The target is Spore coat protein U domain-containing protein.

Target sequence: MNREIPCGNVRTIVPTALLLLGLMVSSSAQAEPVISTKITSHALGAFAVLVVGNGLRTCVSLIYNKPVLGPDLKLNTPNDYQLYAMSTVNCQPGTSMAGLYGTLGFQGSNSGTLDISVSNSGFSYRAHR

Starting antibody Fv, numbered sequentially along each chain: VH: QVQLVQSGAEVKKPGSSVKVSCKASGYTFSNYLIHWVRQAPGQGLEWMGIIQPKYGQTYYNQRFKGRVTITADESTSTAYMELSSLRSEDTAVYYCARESLKQPGADYWGQGTLVTVSS VL: DIVMTQTPLSLSVTPGQPASISCRSSQSLLYSDGDNKLHWYLQKPGQSPQLLIYKASNRFSGVPDRFSGSGSGTDFTLKISRVEAEDVGVYYCMQDYLLPFTFGQGTKLEIK

Folding the sequences together gives this model.
């Protein structure tokens, strides 16, 4: 069962690298835009979330009904992140909870926070400043 | 008849450690989170950390990182907080408090344990 | 860390009169589940803290209805409609939106 939550609450501005062709090579180094995450379990059996994608593989241990910090996620990545609810606090292999996963991707730039909630019905997301 | 009964007051020297116990009764221990909160004399409340006793998941206030260890023993319904490398500014009353998994807020608190650190 | 700022820090009230305590957080406490992660505690003289209000506006079991909480986001208020002698103590707001959890500095309520 797939309980994906739509991503894209943050779709405004892409980071810009400026290249001037007619004069000289100029470059501006810009930090890749990220969104901070907080993750809360509202599912009594979900003790962690495994976040995978775009070079990231991070296990986030949860406390029921308390937000915890998750990883910063890059915006404008070629692939979405995958989130798996886990029945172990340390994301042991084989402990992903059947049907409880999410897909997450972003466009634009953002200095805000993404609230991620996992329940028995799936993942939900809310971006805010 | 929910009770959280803490161990007695302690007088410690700087550099030593203290381990405060919090014995729970009157409820199903594994259904509740346990906070540890301290209060220096004449001061406000300071959150130290939290444990989910089932599986022992903990989070600590980083200002105590490396000095505080919170544990729980489900078989005795007892939570513990150990603070190492004690300093005079660690003189405080230390509280345990429970919180339901379903209803937020620490609804029952232990009686407090005075730890005095004197040179 | 989220800074919780209470005003006033001290309050002296004639019995039977209302009291109001403000709590402001350095960032929004409104989480995606629709809850404000803000709670109020009272510590009476010589006692452990006791829960009054959870999730900004919900009275805990056994708390008299003269206590009410309101607010959302960054600004929260605890009101006592008619102060009684038993209400003396220090009131703390507390957030559990972001680890580490933090308390306000406290508001001491005294009877005049």
């Amino acid at each position: 069962m797939n309980r994906e939550i739509p991503c894209g609450n943050v779709r405004t501005i892409v980071p810009t690298a400026l290249l001037l062709l007619g004069l000289m090579v100029s470059s501006s180094a810009q930090a890749e835009p990220v969104i901070s995450t907080k993750i809360t379990s509202h599912a009594l059996g979900a003790f962690a979330v495994l976040v995978v994608g775009n070079g990231l593989r991070t296990c986030v241990s949860l406390i029921y009904n308390k937000p915890v910090l998750g990883p910063d996620l890059k915006l404008n990545t070629p692939n979405d992140y995958q989130l798996y609810a886990m029945s172990t606090v340390n994301c042991q292999p084989g402990t992903s909870m059947a049907g409880l996963y999410g897909t997450l991707g972003f466009q634009g730039s953002n200095s805000g926070t993404l609230d991620i909630s996992v329940s028995n019905s799936g993942f939900s997301y809310r971006a805010h400043r | 008849q929910v009770q959280l009964v803490q161990s007695g007051a302690e007088v410690k020297k700087p550099g030593s450690s203290v381990k405060v116990s919090c014995k729970a009764s009157g409820y199903t221990f594994s259904n509740y989170l346990i906070h540890w909160v301290r209060q220096a004399p004449g001061q406000g409340l300071e959150w130290m950390g939290i444990i989910q006793p089932k599986y022992g998941q903990t989070y600590y206030n980083q200002r105590f990182k490396g000095r505080v260890t919170i544990t729980a023993d489900e078989s005795t319904s007892t939570a513990y907080m150990e603070l190492s490398s004690l300093r005079s500014e660690d003189t405080a009353v230390y509280y345990c408090a429970r919180e339901s998994l379903k209803q937020p807020g620490a609804d029952y608190w232990g009686q407090g344990t005075l730890v005095t650190v004197s040179s | 860390d989220i800074v919780m700022t209470q005003t006033p820090l001290s309050l002296s009230v004639t019995p039977g009169q209302p009291a109001s305590i403000s709590c402001r957080s350095s960032q929004s406490l409104l989480y995606s589940d629709g809850d404000n992660k803000l709670h109020w505690y009272l510590q009476k003289p010589g006692q452990s803290p006791q829960l009054l209000i959870y999730k900004a506006s919900n009275r805990f079991s056994g708390v008299p209805d003269r206590f009410s909480g309101s607010g959302s986001g960054t600004d929260f208020t605890l009101k006592i409609s008619r102060v009684e002698a038993e209400d003396v103590g220090v009131y703390y707001c507390m957030q559990d939106y972001l680890l580490p959890f933090t308390f306000g500095q406290g508001t001491k309520l005294e009877i005049k």

All structures and outcomes here come from computation, and none has been measured.

## Mutant 1

Heavy-chain Y59W + light-chain S32T alters CDR-H2 and CDR-L1. Y59 hydrogen-bonds to the target S61 backbone and lies against target I63 and V68, while S32 contacts target D115 and R126. Predicted affinity is essentially unchanged, so the starting design remains the baseline. Tryptophan loses the hydrogen bond but still covers target I63, and threonine keeps both of serine's partners, which may explain the tolerance.

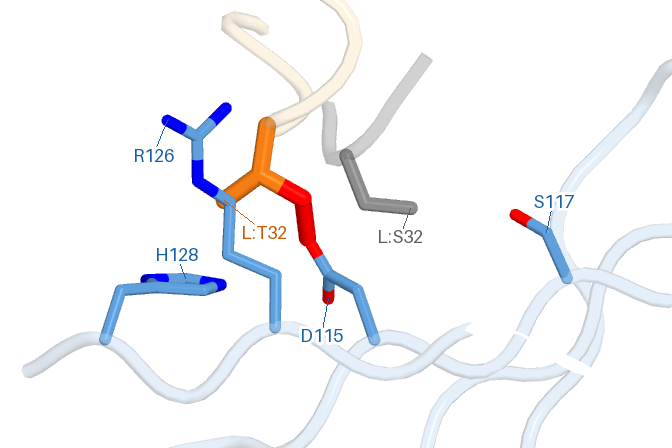
Light-chain S32T, with the old side chain gray, the new one orange, and target D115, R126 and H128 blue. Dashes in these pictures mark polar contacts in a single prediction; the description keeps to bonds found in a majority of the models.

## Mutant 2

The mutations are heavy-chain L33Y + E99D and light-chain Y31F. L33 (CDR-H1) touches target I63 and K66, and E99 (CDR-H3) forms a salt bridge with that lysine. Y31 (CDR-L1) hydrogen-bonds to target K38, T40 and I116. Predicted affinity falls sharply, and the complex cannot be modelled reliably. The shorter aspartate may struggle to reach the lysine, but its effect is not isolated.

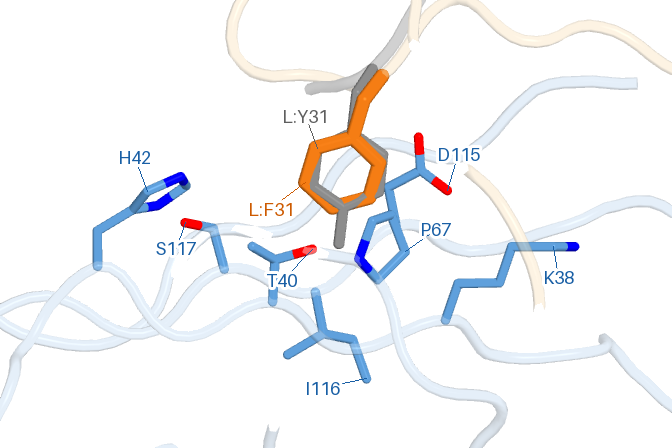
Light-chain Y31F beside target K38, T40, P67 and D115.

## Mutant 3

Heavy-chain Q57I comes with light-chain Q27L + D96S. Q57 (CDR-H2) grazes target S61 to I63 and V89, Q27 (CDR-L1) brushes target K38, and D96 (CDR-L3) forms a salt bridge with target K66. This mutant ranks far lower, with no dependable placement on the target. Removing an acidic partner of the lysine is a plausible cause.

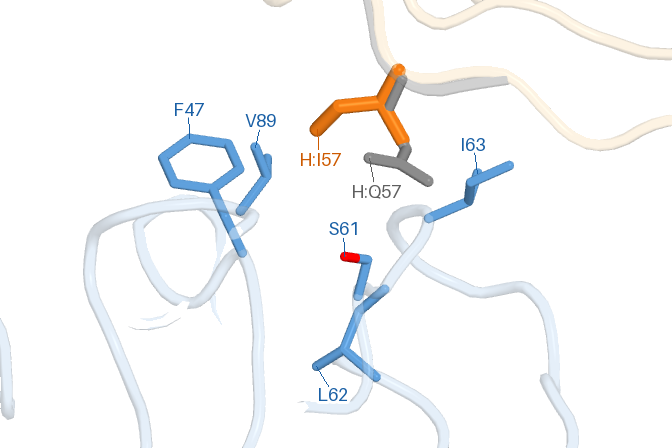
Heavy-chain Q57I, laid onto the baseline pose, near target F47, S61, L62, I63 and V89.

## Mutant 4

Heavy-chain Y59H + light-chain Y31F replaces the tyrosines that hydrogen-bond to target S61 and to target K38, T40 and I116, respectively. The pair is predicted to be tolerated, and the baseline stays. Those bonds disappear, but histidine still meets target I63 and V68, and phenylalanine meets target T40, P67 and D115. Neither hydroxyl seems essential, which points to the heavy-chain mutations as the trouble in mutant 2.

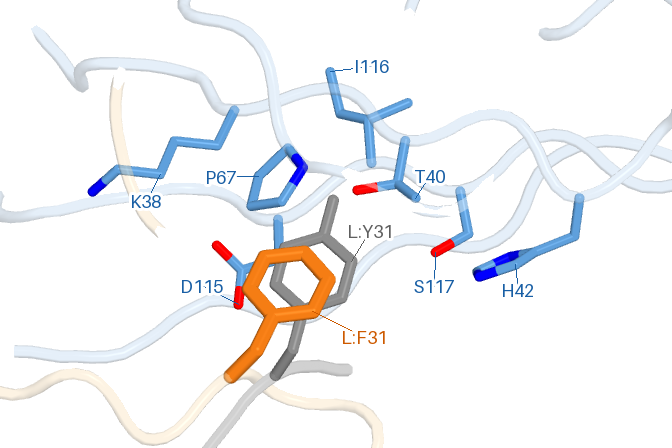
Light-chain Y31F among target K38, T40, P67, D115 and I116.

## Mutant 5

This mutant combines heavy-chain L33F + Y55M with light-chain K37Y. L33 touches target I63 and K66, Y55 (CDR-H2) rests on target F47, and K37 (CDR-L1) only skims target N65. Predicted affinity rises, and all three mutations enter the baseline. Phenylalanine additionally reaches target Y64, methionine keeps target F47, and the new tyrosine meets target P67. Broader nonpolar coverage of this target loop probably helps, though no single mutation can take the credit.

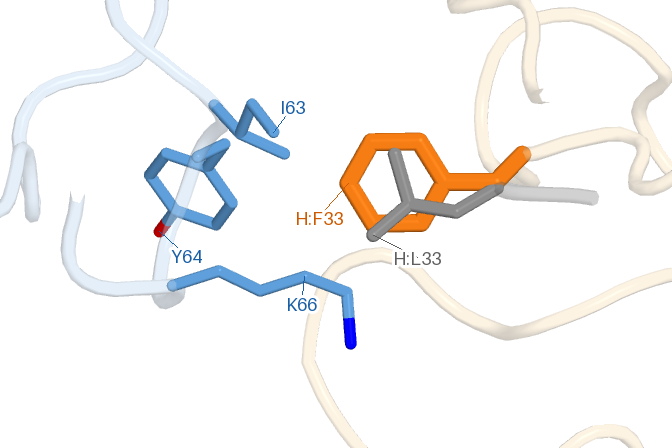
Heavy-chain L33F with target I63, Y64 and K66.

## Mutant 6

Light-chain Y31F + Y37G changes two CDR-L1 rings that lie against target P67, with Y31 also hydrogen-bonding to target T40. Predicted affinity is much lower, and the binding geometry is unresolved. Because Y31F is tolerated in mutant 4, suspicion falls on glycine, which removes a ring and may loosen the loop.

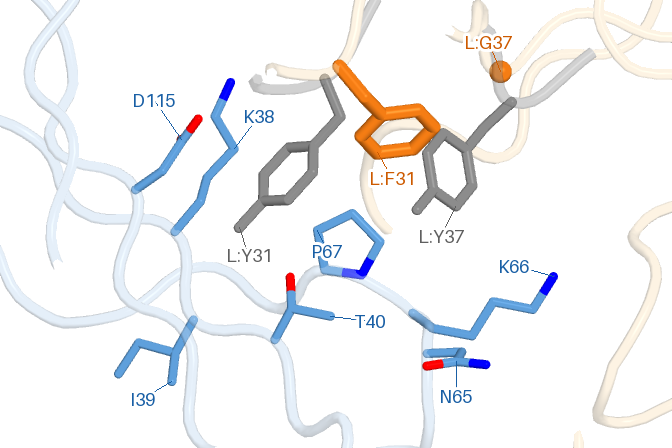
Light-chain Y31F + Y37G around target T40, N65, K66 and P67.

## Mutant 7

Heavy-chain L101V is paired with light-chain S32F. L101 (CDR-H3) touches target Y64 and bonds through its backbone to target N65, while S32 hydrogen-bonds to target D115 and R126. The pair is predicted to be severely damaging. No trustworthy structure emerges, but phenylalanine may crowd a charged site, and valine may fall short of the target tyrosine.

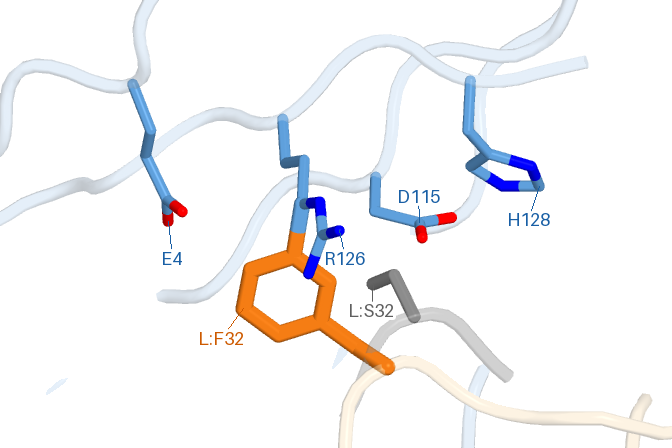
Light-chain S32F near target D115, R126 and H128.

## Mutant 8

Light-chain Y97I replaces a CDR-L3 tyrosine that hydrogen-bonds to target K38 and leans on both that lysine and target P67. The mutant ranks lower. Isoleucine keeps only the proline contact, suggesting that tyrosine's reach and polar tip are useful against the lysine.

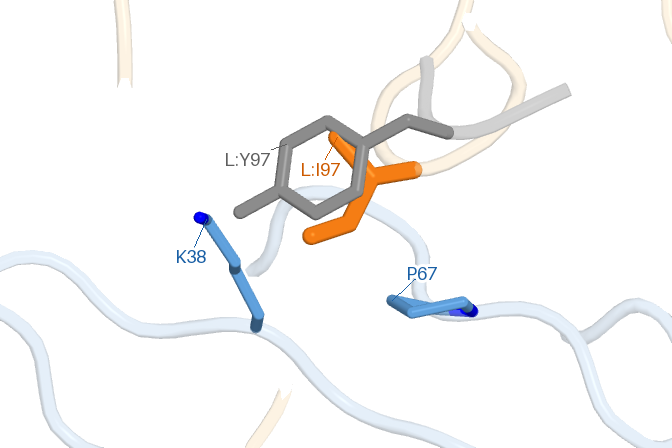
Light-chain Y97I with target K38 and P67.

## Mutant 9

Light-chain Y97W puts a larger ring in place of the same tyrosine, beside target K38 and P67. Predicted affinity falls steeply. The new contacts cannot be assigned with confidence, but tryptophan lacks the hydroxyl and may be too wide, so aromatic character alone seems insufficient.

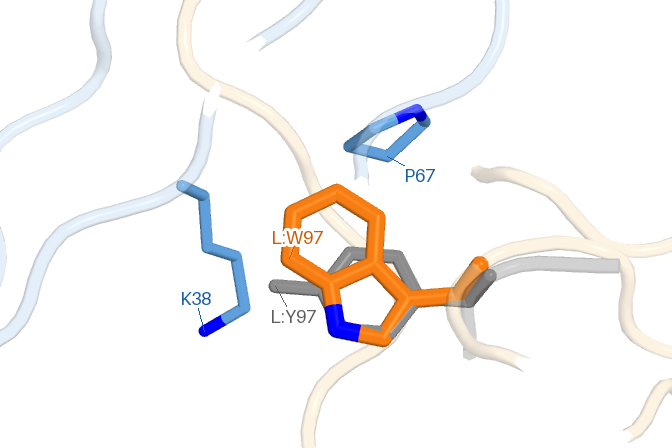
Light-chain Y97W with target K38 and P67.

## Mutant 10

Light-chain S32Y changes only the serine that hydrogen-bonds to target D115 and R126. Predicted affinity is lower, and the antibody's placement is uncertain. Together with the threonine and phenylalanine mutants, this suggests that the site suits a small polar residue and has little room for a ring, even one bearing a hydroxyl.

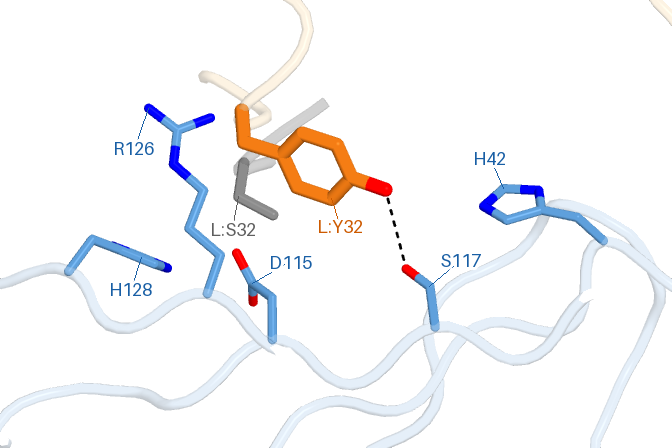
Light-chain S32Y beside target D115, S117, R126 and H128.

## Mutant 11

In heavy-chain M55I + L101Y + K102V, the outgoing methionine touches target F47, the leucine contacts target Y64 and N65, and the CDR-H3 lysine grazes those same two residues. The combination is predicted to be damaging. I55 and Y101 preserve the old contacts, and Y101 adds target L44. However, light-chain Y97 loses its bond to target K38 and light-chain L98 leaves target L69, so a small shift across the interface may be responsible.

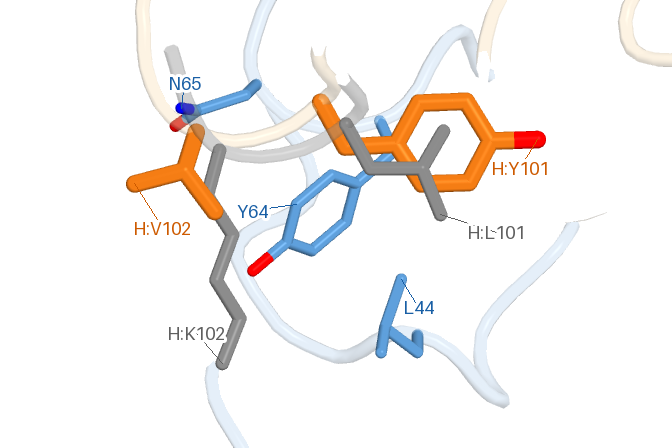
Heavy-chain L101Y + K102V near target L44, Y64 and N65.

## Mutant 12

Heavy-chain K102R + light-chain L99P changes the lysine that skims target Y64 and N65 and a CDR-L3 leucine resting on target I63. The mutant ranks higher and becomes the baseline. Proline touches both target I63 and V68, whereas arginine has no lasting contact. Heavy-chain I50 also meets target I63, and heavy-chain Q57 engages target F47 and the L62 backbone, although two light-chain hydrogen bonds are lost. Proline may brace its loop against the hydrophobic patch, but arginine could contribute too.

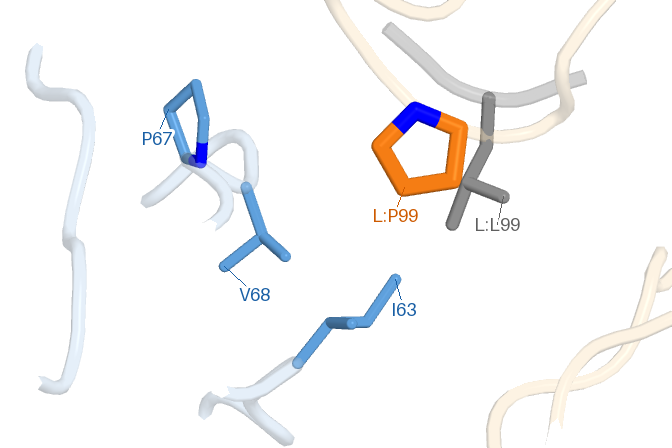
Light-chain L99P with target I63, P67 and V68.

## Mutant 13

Heavy-chain S30G removes a CDR-H1 side chain that has no consistent contact with the target. The mutation is predicted to be advantageous and is carried forward. Glycine makes no such contact either, so the contacts do not explain the gain.

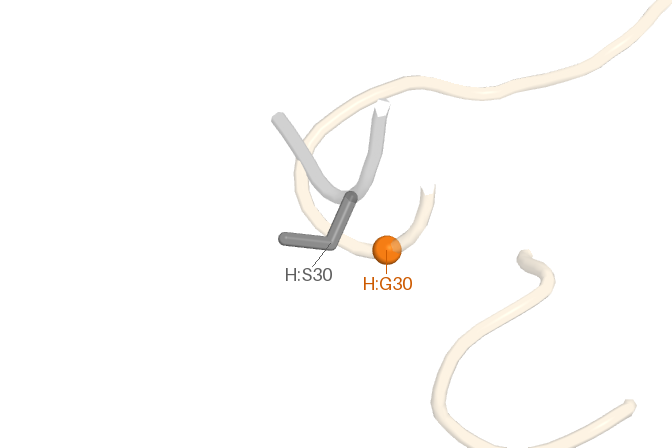
Heavy-chain S30G, with no target residue near enough to draw.

## Mutant 14

Heavy-chain F33Y + M55Y accompanies light-chain P99V. F33 lies against target I63, Y64 and K66, M55 against target L44 and F47, and P99 against target I63 and V68. Predicted affinity is far lower. Y33 gains a bond to the target Y64 backbone but loses target K66, Y55 retains only target F47, and V99 hardly reaches target I63. Thinner packing across these sites probably outweighs the added hydrogen bonding.

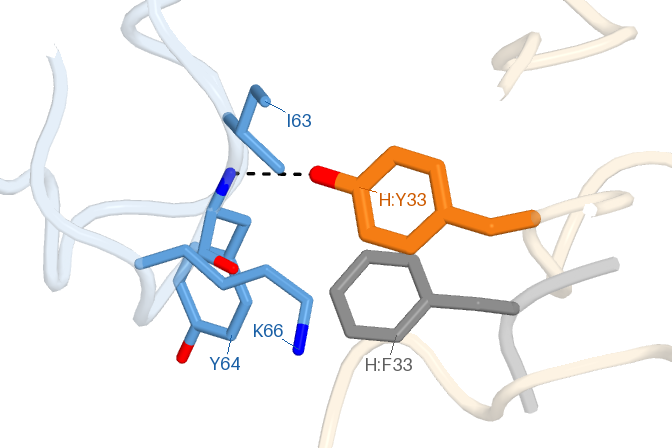
Heavy-chain F33Y with target I63, Y64 and K66.

## Mutant 15

Here heavy-chain M55F + Y59E joins light-chain Y31W. M55 covers target L44 and F47, Y59 covers target S61, I63 and V68, and Y31 contacts target T40 and P67. The mutant ranks much lower and yields no reliable model of the complex. Glutamate would put a charge on a largely nonpolar patch, and the bulkier rings may fit poorly.

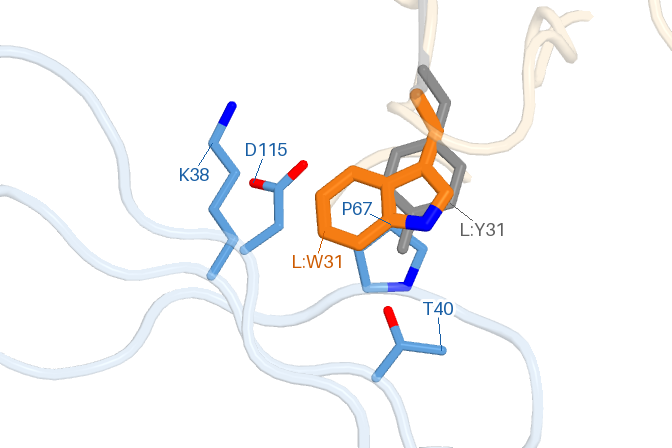
Light-chain Y31W near target K38, T40, P67 and D115.

## Mutant 16

The mutations are heavy-chain N31S + P53A and light-chain Y31L. The heavy-chain residues, in CDR-H1 and CDR-H2, make no persistent target contact, while the tyrosine bonds to target T40 and touches target P67. Predicted affinity rises, and the baseline takes all three. Leucine keeps only the proline contact, again suggesting that the hydroxyl is dispensable. Serine and alanine add no contacts, so the source of the gain is unclear.

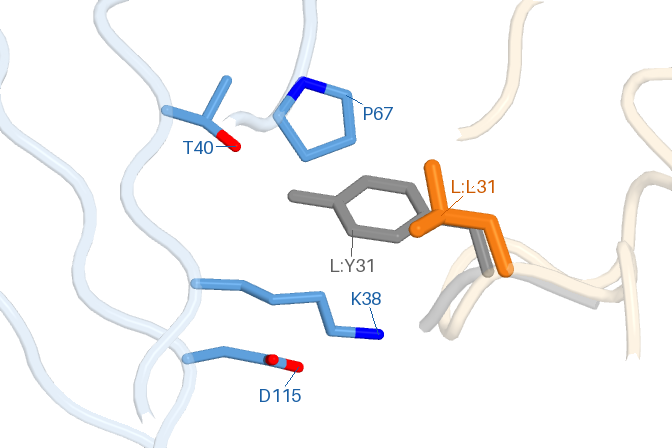
Light-chain Y31L near target K38, T40, P67 and D115.

## Mutant 17

Heavy-chain F33L + I50M + M55F replaces the ring on target I63, Y64 and K66, the CDR-H2 isoleucine on target I63, and the methionine on target L44 and F47. Predicted affinity falls by a wide margin. M50 and F55 keep their partners, but L33 only brushes target Y64 and K66, and heavy-chain Q57 and light-chain Y97 lose hydrogen bonds. Losing the ring at heavy-chain 33 is a likely contributor, though it is not tested alone.

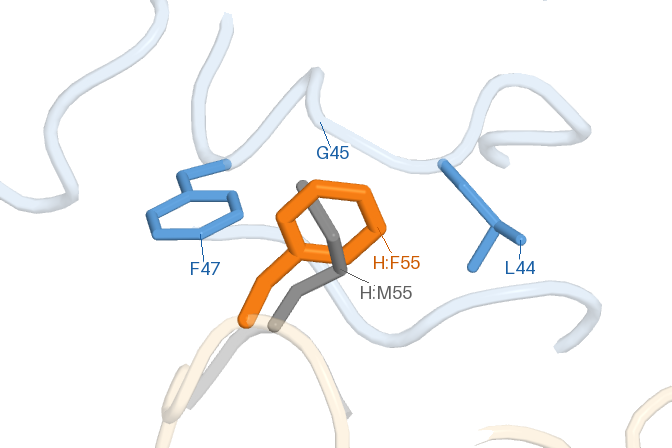
Heavy-chain M55F beside target L44, G45 and F47.

## The resulting design

Mutant 16 is the best overall, carrying heavy-chain S30G + N31S + L33F + P53A + Y55M + K102R and light-chain Y31L + K37Y + L99P. It ranks far higher than the start, and its interface is modelled with moderate confidence.

Final sequence: VH: QVQLVQSGAEVKKPGSSVKVSCKASGYTFGSYFIHWVRQAPGQGLEWMGIIQAKMGQTYYNQRFKGRVTITADESTSTAYMELSSLRSEDTAVYYCARESLRQPGADYWGQGTLVTVSS VL: DIVMTQTPLSLSVTPGQPASISCRSSQSLLLSDGDNYLHWYLQKPGQSPQLLIYKASNRFSGVPDRFSGSGSGTDFTLKISRVEAEDVGVYYCMQDYLPPFTFGQGTKLEIK

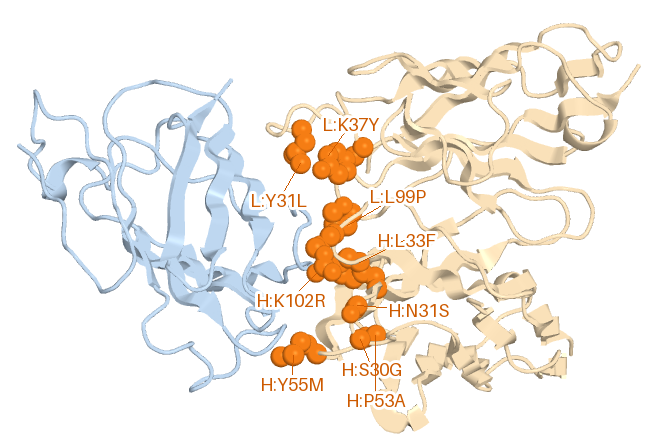
The final complex, with the target pale blue, the binder pale orange and side chains that differ from the start as orange spheres.

## What the predictions favor

The predictions favor close nonpolar coverage of the target loop from I63 to L69. Heavy-chain F33, I50, Y59 and L101 supply it along with light-chain L31, L98, P99 and F101. Within that loop, target K66 pairs with two acids, heavy-chain E99 and light-chain D96, and both mutants that alter one of them rank far lower. Nearby, flexible heavy-chain M55 covers target L44 and F47, and the amide of heavy-chain Q57 suits the target backbone. The charged target residues appear to prefer tyrosine at light-chain 97, facing K38, and a small polar residue at light-chain 32, facing D115. Heavy-chain 59 accepts other rings, and light-chain 31 accepts phenylalanine or leucine.

The clearest things to avoid, from single mutations, are tyrosine at light-chain 32 and isoleucine or tryptophan at light-chain 97. Combined mutants argue less directly against tyrosine or a return to leucine at heavy-chain 33, an acid at heavy-chain 59, and glycine in place of light-chain Y37.